Engineer: The target is a periplasmic protein from Neisseriaceae, possibly just one domain of it: MKKALFVLLTASALFANAADKEPQIQSNSSSVTDNAFINSIAAASIGMGAKEPLAISETQANGKQTLIVSGSNGTTCRIPVANNHMTGISCK

The starting minibinder is: SLMLEKLYNFLVNVKKLSPEDAKFVLERAKEKVGDNKELQVLVEDLVEILFDPKKFKSPEEGAEFVEKKYGGKFDEIIEKFINSLN

Co-folded model of the target and the binder:
């Protein structure tokens, strides 16, 4: 039954110690070099539908830094950042 | 199977985030579902299942809650949610 599979998948995610693999990032031309922060940016983007490998770049507008995460599937996420933290996420 | 892959990827990656970072992702997901109250409730339930260990002690309790609440509509609701995420 497909319902049982969905329920098992949901339960697995709650306690997922699963694939402890780092995200596949093809390039990172942004100013962010902190590996833990970059992995969080990547994870948020993958969760929102961006497919690995990812390309990470940066834009500045009105003095605000925004990371641009492009998935291989064409999904692009814009993640404003401040003080080494995400302050939002918008994907299309 | 593509829907299952997307759901798995969403849950696994949101769970990797700190509660603060996960908040932004989940709030964005709620915006994407718009006025669909059924999907808004789903997102709220997922937040509780993922981040409230006092409420759900095991994956089996979370799965049982979902099956009891959503039952036969779970596949339909999940498909709508995944499609709304782009």
């Amino acid at each position: 039954m497909k319902k049982a599979l969905f329920v098992l998948l949901t339960a697995s995610a709650l306690f997922a110690n699963a694939a402890d693999k780092e995200p596949q990032i093809q390039s990172n031309s942004s100013s962010v070099t902190d590996n833990a922060f970059i992995n969080s940016i990547a994870a948020a983007s993958i969760g929102m539908g961006a497919k690995e490998p990812l390309a990470i770049s940066e834009t500045q507008a009105n003095g605000k830094q925004t990371l641009i995460v492009s998935g291989s599937n064409g999904t692009t996420c814009r993640i404003p950042v401040a003080n080494n933290h995400m302050t939002g996420i918008s994907c299309k | 199977s593509l829907m299952l892959e997307k759901l798995y990827n969403f849950l696994v990656n949101v769970k990797k985030l700190s509660p603060e970072d996960a908040k932004f992702v989940l709030e964005r997901a709620k915006e994407k579902v718009g006025d669909n109250k059924e999907l808004q409730v789903l997102v709220e339930d997922l937040v509780e299942i993922l981040f409230d260990p006092k409420k759900f002690k095991s994956p089996e309790e979370g799965a049982e809650f979902v099956e009891k609440k959503y039952g036969g509509k779970f596949d339909e609701i999940i498909e709508k949610f995944i499609n709304s995420l782009n």

Analyst: The structures and binding effects are all computed rather than measured, so they may be mistaken.

Engineer: Is binding tighter or looser after Y8F in the binder's first helix?

Analyst: Neither, really, by prediction. Tyr8 lies against the target's Leu9, while Phe8, lacking the hydroxyl, meets Val7 and Thr10. The binder shifts, and its Leu4 trades the target's Leu5 for Lys3 and Val7. Gains and losses seem to cancel, and the starting design remains the template for further substitutions.

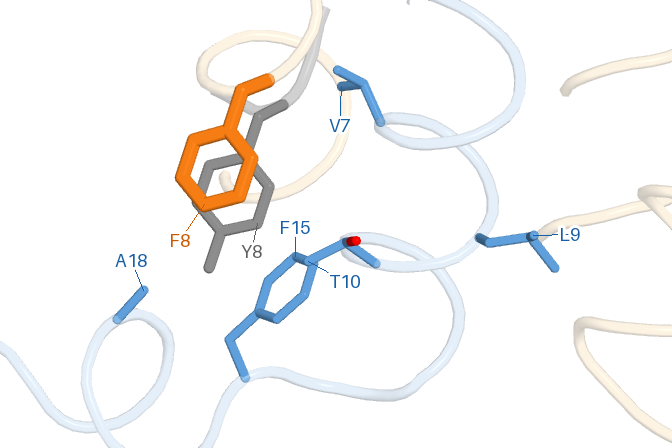
Y8F, with the old side chain in gray, the new one in orange, and target residues including Val7, Leu9 and Thr10 in blue. Dashes in these pictures mark polar contacts in a single prediction; only those that persist from model to model count as bonds in the text.

Engineer: After L46E, in the third helix, does the binder bind more or less avidly?

Analyst: Less avidly, the prediction suggests. Leu46 has no steady contact with the target, yet with glutamate the complex cannot be placed reliably. The contacts don't explain this, though a charge replacing a hydrophobic side chain might disturb the binder's fold.

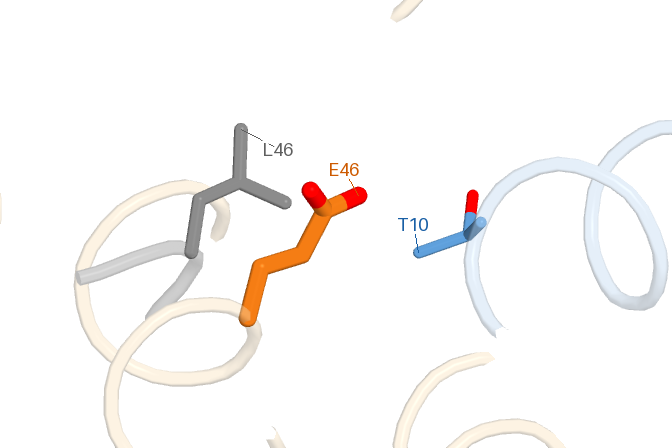
L46E laid onto the template's pose, with the target's Thr10.

Engineer: Is the D21S variant a poorer binder than the template?

Analyst: Yes, it is predicted to be poorer. Asp21, in the second helix, rests against the target's Met86, and serine leaves the binding arrangement uncertain. The shorter, uncharged side chain may give too little support there, so Asp21 stays.

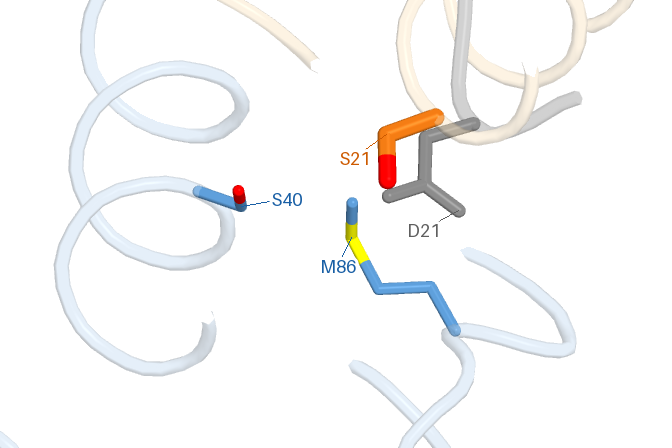
D21S, with the target's Ser40 and Met86.

Engineer: If the binder carried N13W, would its binding get stronger?

Analyst: Yes, it is expected to strengthen. Asn13, in the first helix, touches the target's helical Ala43 and Ile46. Tryptophan keeps both and reaches a target loop at Lys21, Glu22 and Pro23, probably because its broad ring can span the two surfaces. The binder also shifts, with Leu4 and Leu7 finding new partners on the target's N-terminal helix. This variant becomes the template.

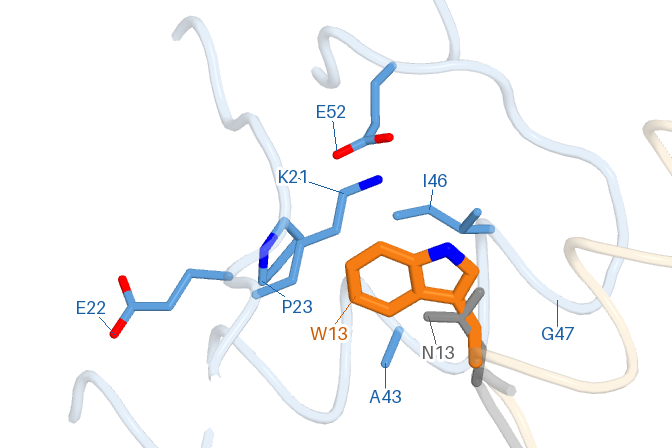
N13W, with target residues including Lys21, Glu22, Pro23, Ala43 and Ile46.

Engineer: Does the E5V variant retain, exceed or fall short of the template's binding?

Analyst: It falls far short in the prediction. Glu5, in the first helix, only grazes the target's Lys51, and with valine no dependable arrangement emerges. So faint a contact explains little. Losing a negative charge near lysine could matter, as could valine's poorer fit in helices.

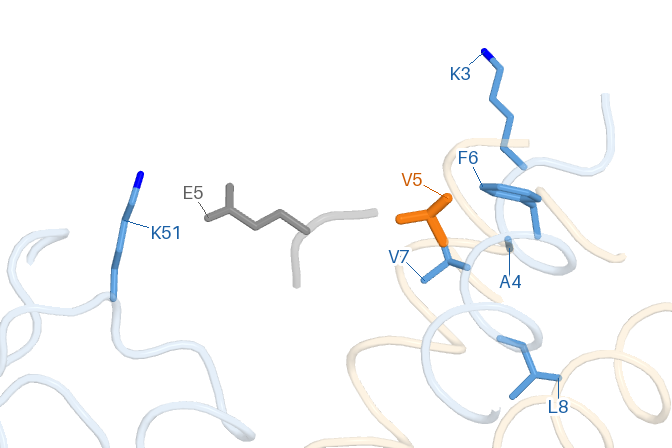
E5V laid onto the template's pose, with target residues including Lys3, Val7 and Lys51.

Engineer: Could F74M, in the fifth helix, cost the binder some of its grip?

Analyst: Yes, the modelled grip loosens. Phe74 sits against the target's Ala4 and Leu5, whereas methionine holds no lasting contact. The binder moves, and its Leu4 and Leu7 lose contacts with the same target helix. A rigid, nonpolar ring seems to brace this patch better than a flexible chain, so Phe74 stays.

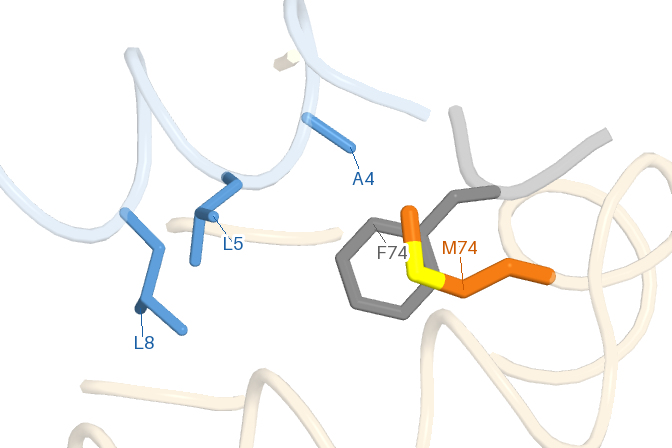
F74M, with the target's Ala4, Leu5 and Leu8.

Engineer: Tighter or looser with L17F and E60D together?

Analyst: Much looser, as computed. Leu17, in a binder loop, nestles against the target's Ser40 and Ala44, while Glu60, in the fourth helix, just brushes the target's Leu9. The variant has no trustworthy placement. A ring might crowd the Leu17 site, but either substitution could be responsible, and neither is kept.

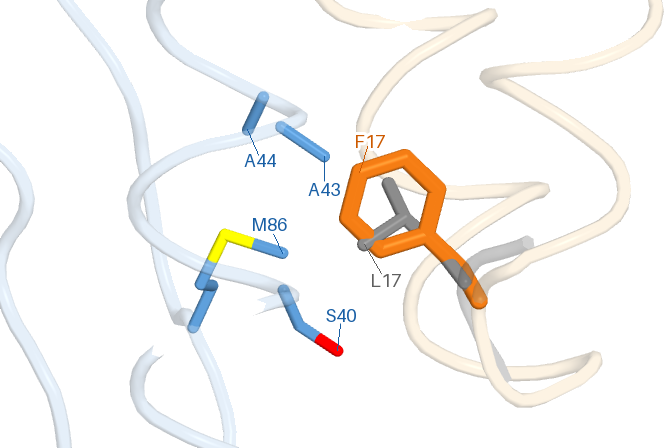
L17F, with the target's Ser40, Ala43, Ala44 and Met86.

Engineer: With R28K and D75Y, does it bind more or less avidly?

Analyst: Less avidly, going by the prediction. Arg28, in the second helix, contacts the target's Met48, Ile89 and Ser90, and lysine keeps all but Ser90. Asp75, in the fifth helix, touches the target's Lys2 and hydrogen-bonds to the backbone of Lys3 and Ala4, while tyrosine makes no stable contact. A carboxylate suits backbone amides near the start of a helix, so its loss is a plausible cause, but the pair cannot be separated. Both are dropped.

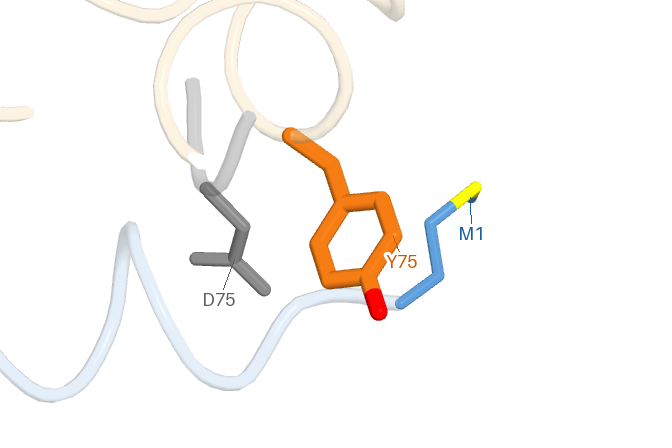
D75Y, with the old binder laid onto the new pose and the target's Met1 shown.

Engineer: Is the L11I variant a poorer binder than the template?

Analyst: Yes, poorer by prediction. Leu11, in the first helix, fits against the target's Leu8 and Ala11, and isoleucine holds neither. The binder shifts, gaining contacts with the target's Phe15 and Met48 but losing some with Lys3, Ala4 and Val7. The two side chains are the same size, so isoleucine's branch near the backbone is the likely problem.

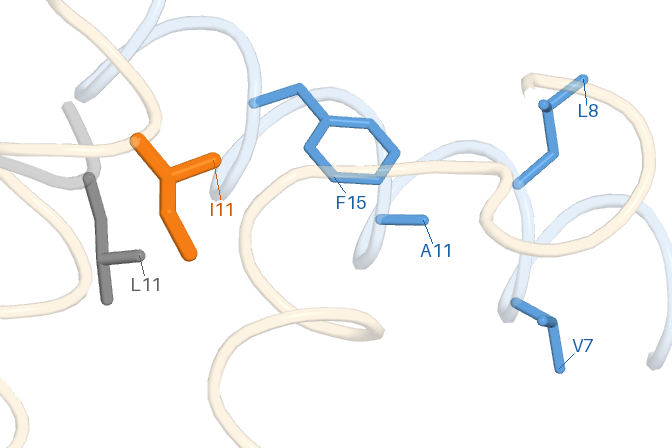
L11I, with the target's Val7, Leu8, Ala11 and Phe15.

Engineer: If the binder carried F24Y and P59S, would binding get stronger?

Analyst: Yes, the computed binding strengthens. In the second helix, Tyr24 lies along the target's Met86, Thr87 and Gly88, just as phenylalanine does. In the fourth, Ser59 takes over proline's contact with the target's Ser12. Both add a hydroxyl, but unchanged partners don't explain the gain, and this variant alone cannot assign the credit. Both enter the template.

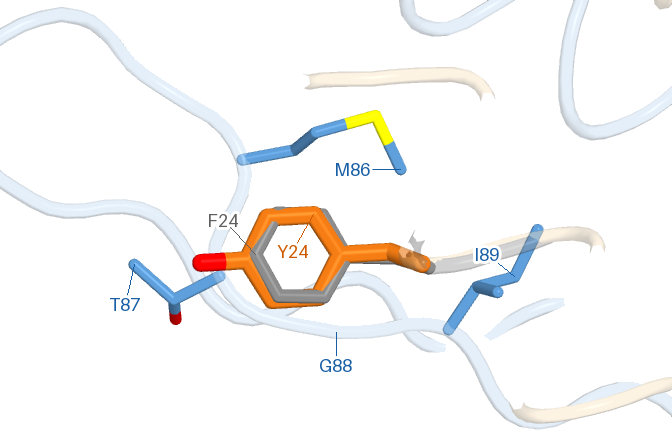
F24Y, with the target's Met86, Thr87, Gly88 and Ile89.

Engineer: Does Y24V retain, exceed or fall short of that template's binding?

Analyst: It is predicted to fall short. Valine keeps the target's Met86 and Gly88 but loses Thr87. The binder shifts and gains backbone hydrogen bonds to the target's Ile46 and Ile89, while giving up contacts with Ala4, Val7 and Ala11. A short, branched side chain probably covers this loop less well than tyrosine.

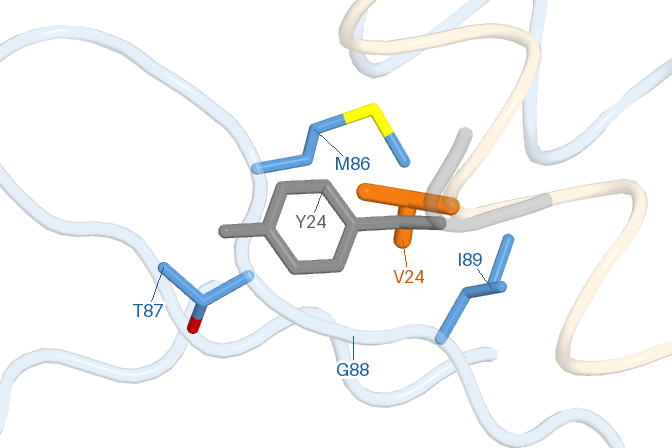
Y24V, with the target's Met86, Thr87, Gly88 and Ile89.

Engineer: Could Y24F cost the binder some grip?

Analyst: Yes, the predicted grip loosens. Phenylalanine touches the same Met86, Thr87 and Gly88. Elsewhere, the target's Ile89 passes from the binder's Arg28 to its Val25, and the binder's Glu67 loses a salt bridge to the target's Lys2. Since Ser59 is still present, this isolates a benefit from the tyrosine hydroxyl, although no hydrogen bond from it accounts for that. Tyr24 stays.

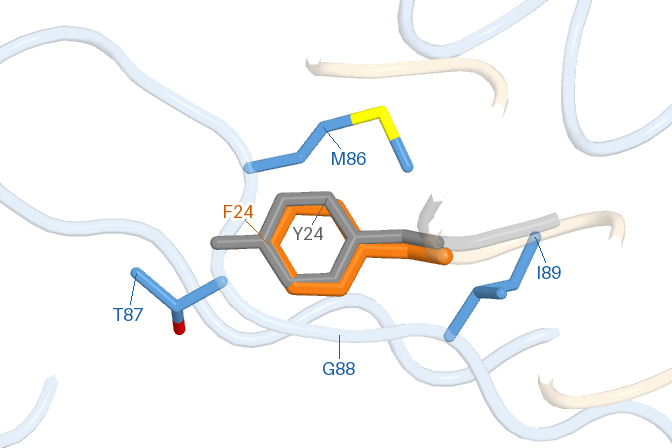
Y24F, with the target's Met86, Thr87, Gly88 and Ile89.

Engineer: Tighter or looser after F74Y?

Analyst: Far looser, in the prediction. Tyrosine leaves the target's Ala4 and Leu5 to touch Lys3 and hydrogen-bond to its backbone. The binder shifts, and its Leu7 loses the target's Ala4 and Val7. The hydroxyl seems to draw the ring off its nonpolar seat, and the new bond does not make up for it.

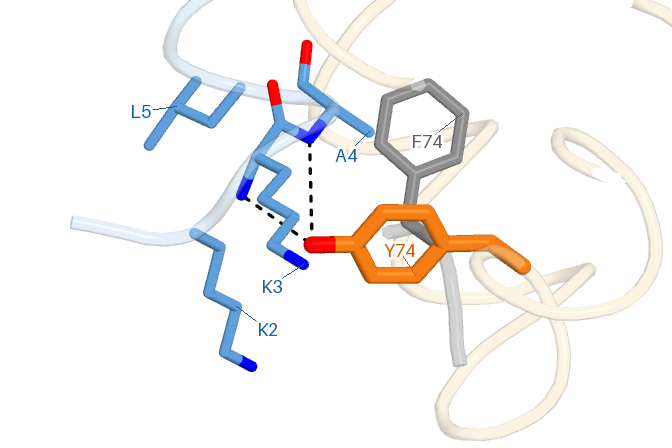
F74Y, with the target's Lys2, Lys3, Ala4 and Leu5.

Engineer: After F10Y, in the first helix, is binding more or less avid?

Analyst: Much less avid, the calculation suggests. Phe10 only skims the target's Gly47, and with tyrosine the binder's position becomes unreliable. That slight contact offers no explanation. Perhaps the ring sits somewhere too tight or nonpolar for a hydroxyl.

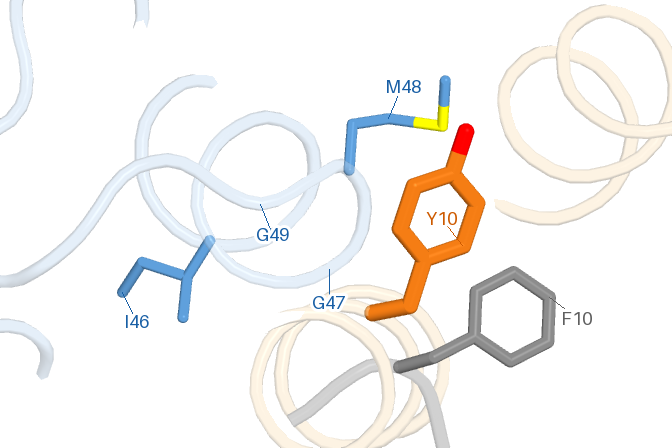
F10Y laid onto the template's pose, with the target's Ile46, Gly47, Met48 and Gly49.

Engineer: Is the R28A variant a poorer binder than the template?

Analyst: No, it is predicted to be a far better one. In this template, Arg28 touches the target's Ile89 and Ser90, hydrogen-bonding to the serine. Alanine gives up Ser90 and sits against Met48 and Ile89. The binder's Lys32 gains a hydrogen bond to the backbone of the target's Cys91, and its Leu85 reaches Met48. A small, helix-friendly side chain probably lets these surfaces settle together as a long, charged one cannot. Ala28 joins the template.

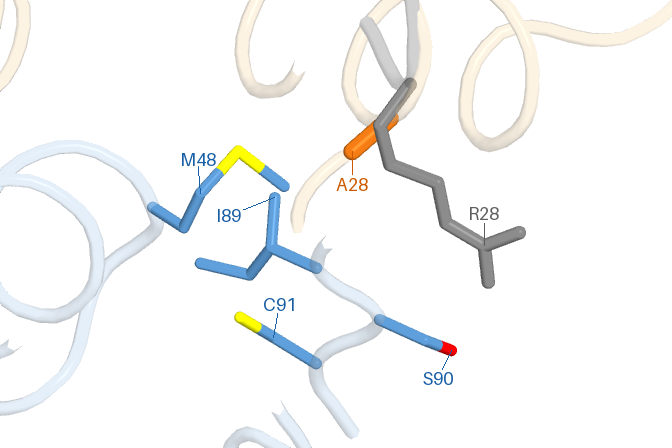
R28A, with the target's Met48, Ile89, Ser90 and Cys91.

Engineer: If this template carried F74Y, would binding get stronger?

Analyst: No, it is expected to weaken sharply here too. Tyrosine again abandons the target's Ala4 and Leu5, now only grazing Lys2. The binder moves, its Asn9 losing the target's Ile46 and its Trp13 losing Lys21. Alongside the methionine result, this suggests the site needs both a ring and a nonpolar tip.

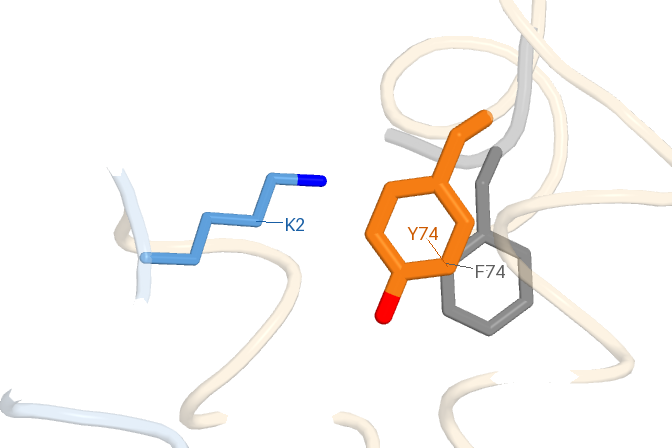
F74Y, with the old binder laid onto the new pose and the target's Lys2 shown.

Engineer: Does Y8F on this template retain, exceed or fall short of its binding?

Analyst: It falls well short, as modelled. Tyr8 rests on the target's Ala11, while phenylalanine turns to Val7, Thr10 and Leu14. The binder's Asn9 loses the target's Ile46, and its Trp13 loses Glu22. A substitution that is neutral in the starting design is costly here, perhaps because repositioning the ring now disturbs its neighbors along the helix.

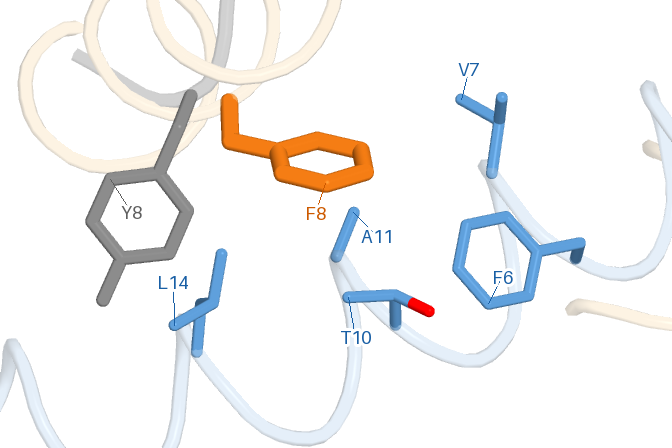
Y8F, with the target's Phe6, Val7, Thr10, Ala11 and Leu14.

Engineer: Could A29K, in the second helix, cost the binder some grip?

Analyst: Yes, the computed grip loosens greatly. Ala29 scarcely meets the target's Met48, and lysine presses against it. The binder's Leu85 loses that methionine, and Asn9 and Trp13 lose the target's Ile46 and Glu22, though the binder's Leu17 gains Ala43. A long, charged side chain seems to intrude on this hydrophobic spot, so Ala29 stays.

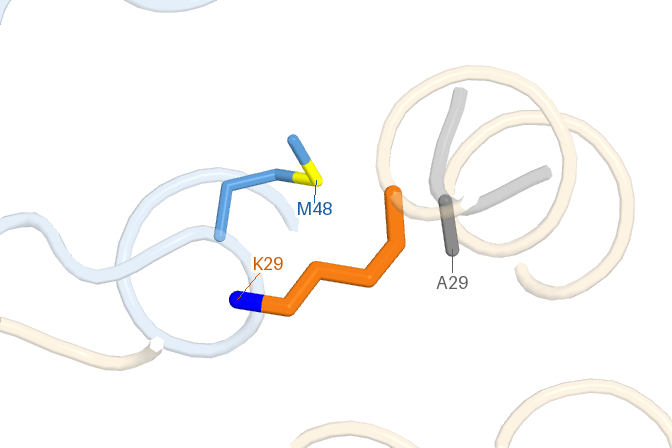
A29K, with the target's Met48.

Engineer: Which design comes out best overall?

Analyst: The template carrying N13W, F24Y, P59S and R28A. It is predicted to bind far better than the starting design, with a confidently modelled interface.

Its sequence is: SLMLEKLYNFLVWVKKLSPEDAKYVLEAAKEKVGDNKELQVLVEDLVEILFDPKKFKSSEEGAEFVEKKYGGKFDEIIEKFINSLN

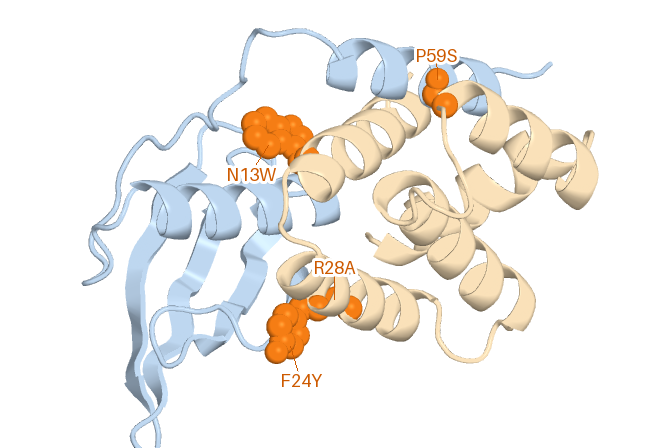
The final complex, with the target pale blue, the binder pale orange and side chains that differ from the start as orange spheres.

Engineer: What does this target want from a binder?

Analyst: Along the target's N-terminal helix, the predictions favor nonpolar contacts from the binder's Leu4, Leu7, Leu11 and Phe74, with Tyr8 against the target's Ala11. The binder's acidic Glu67 and Asp75 meet the start of that helix, through a salt bridge and backbone hydrogen bonds respectively.

Elsewhere, they favor a broad aromatic at binder position 13, bridging the target's Lys21 to Pro23 loop and Ala43 and Ile46. The target's Met86 to Gly88 loop suits the binder's Tyr24, with Asp21 alongside. Near the target's Met48, small side chains at binder positions 28 and 29 appear to leave room for Leu85 and for the hydrogen bond from Lys32 to the target's Cys91.

The predictions argue against long, charged side chains at 28 and 29, isoleucine at 11, valine at 24 and methionine at 74. They also discourage replacing Glu5 with valine or Leu46 with glutamate, despite how little those binder residues touch the target. Phenylalanine and tyrosine are not interchangeable in the later templates: the hydroxyl is favored at 8 and 24, and best avoided at 10 and 74.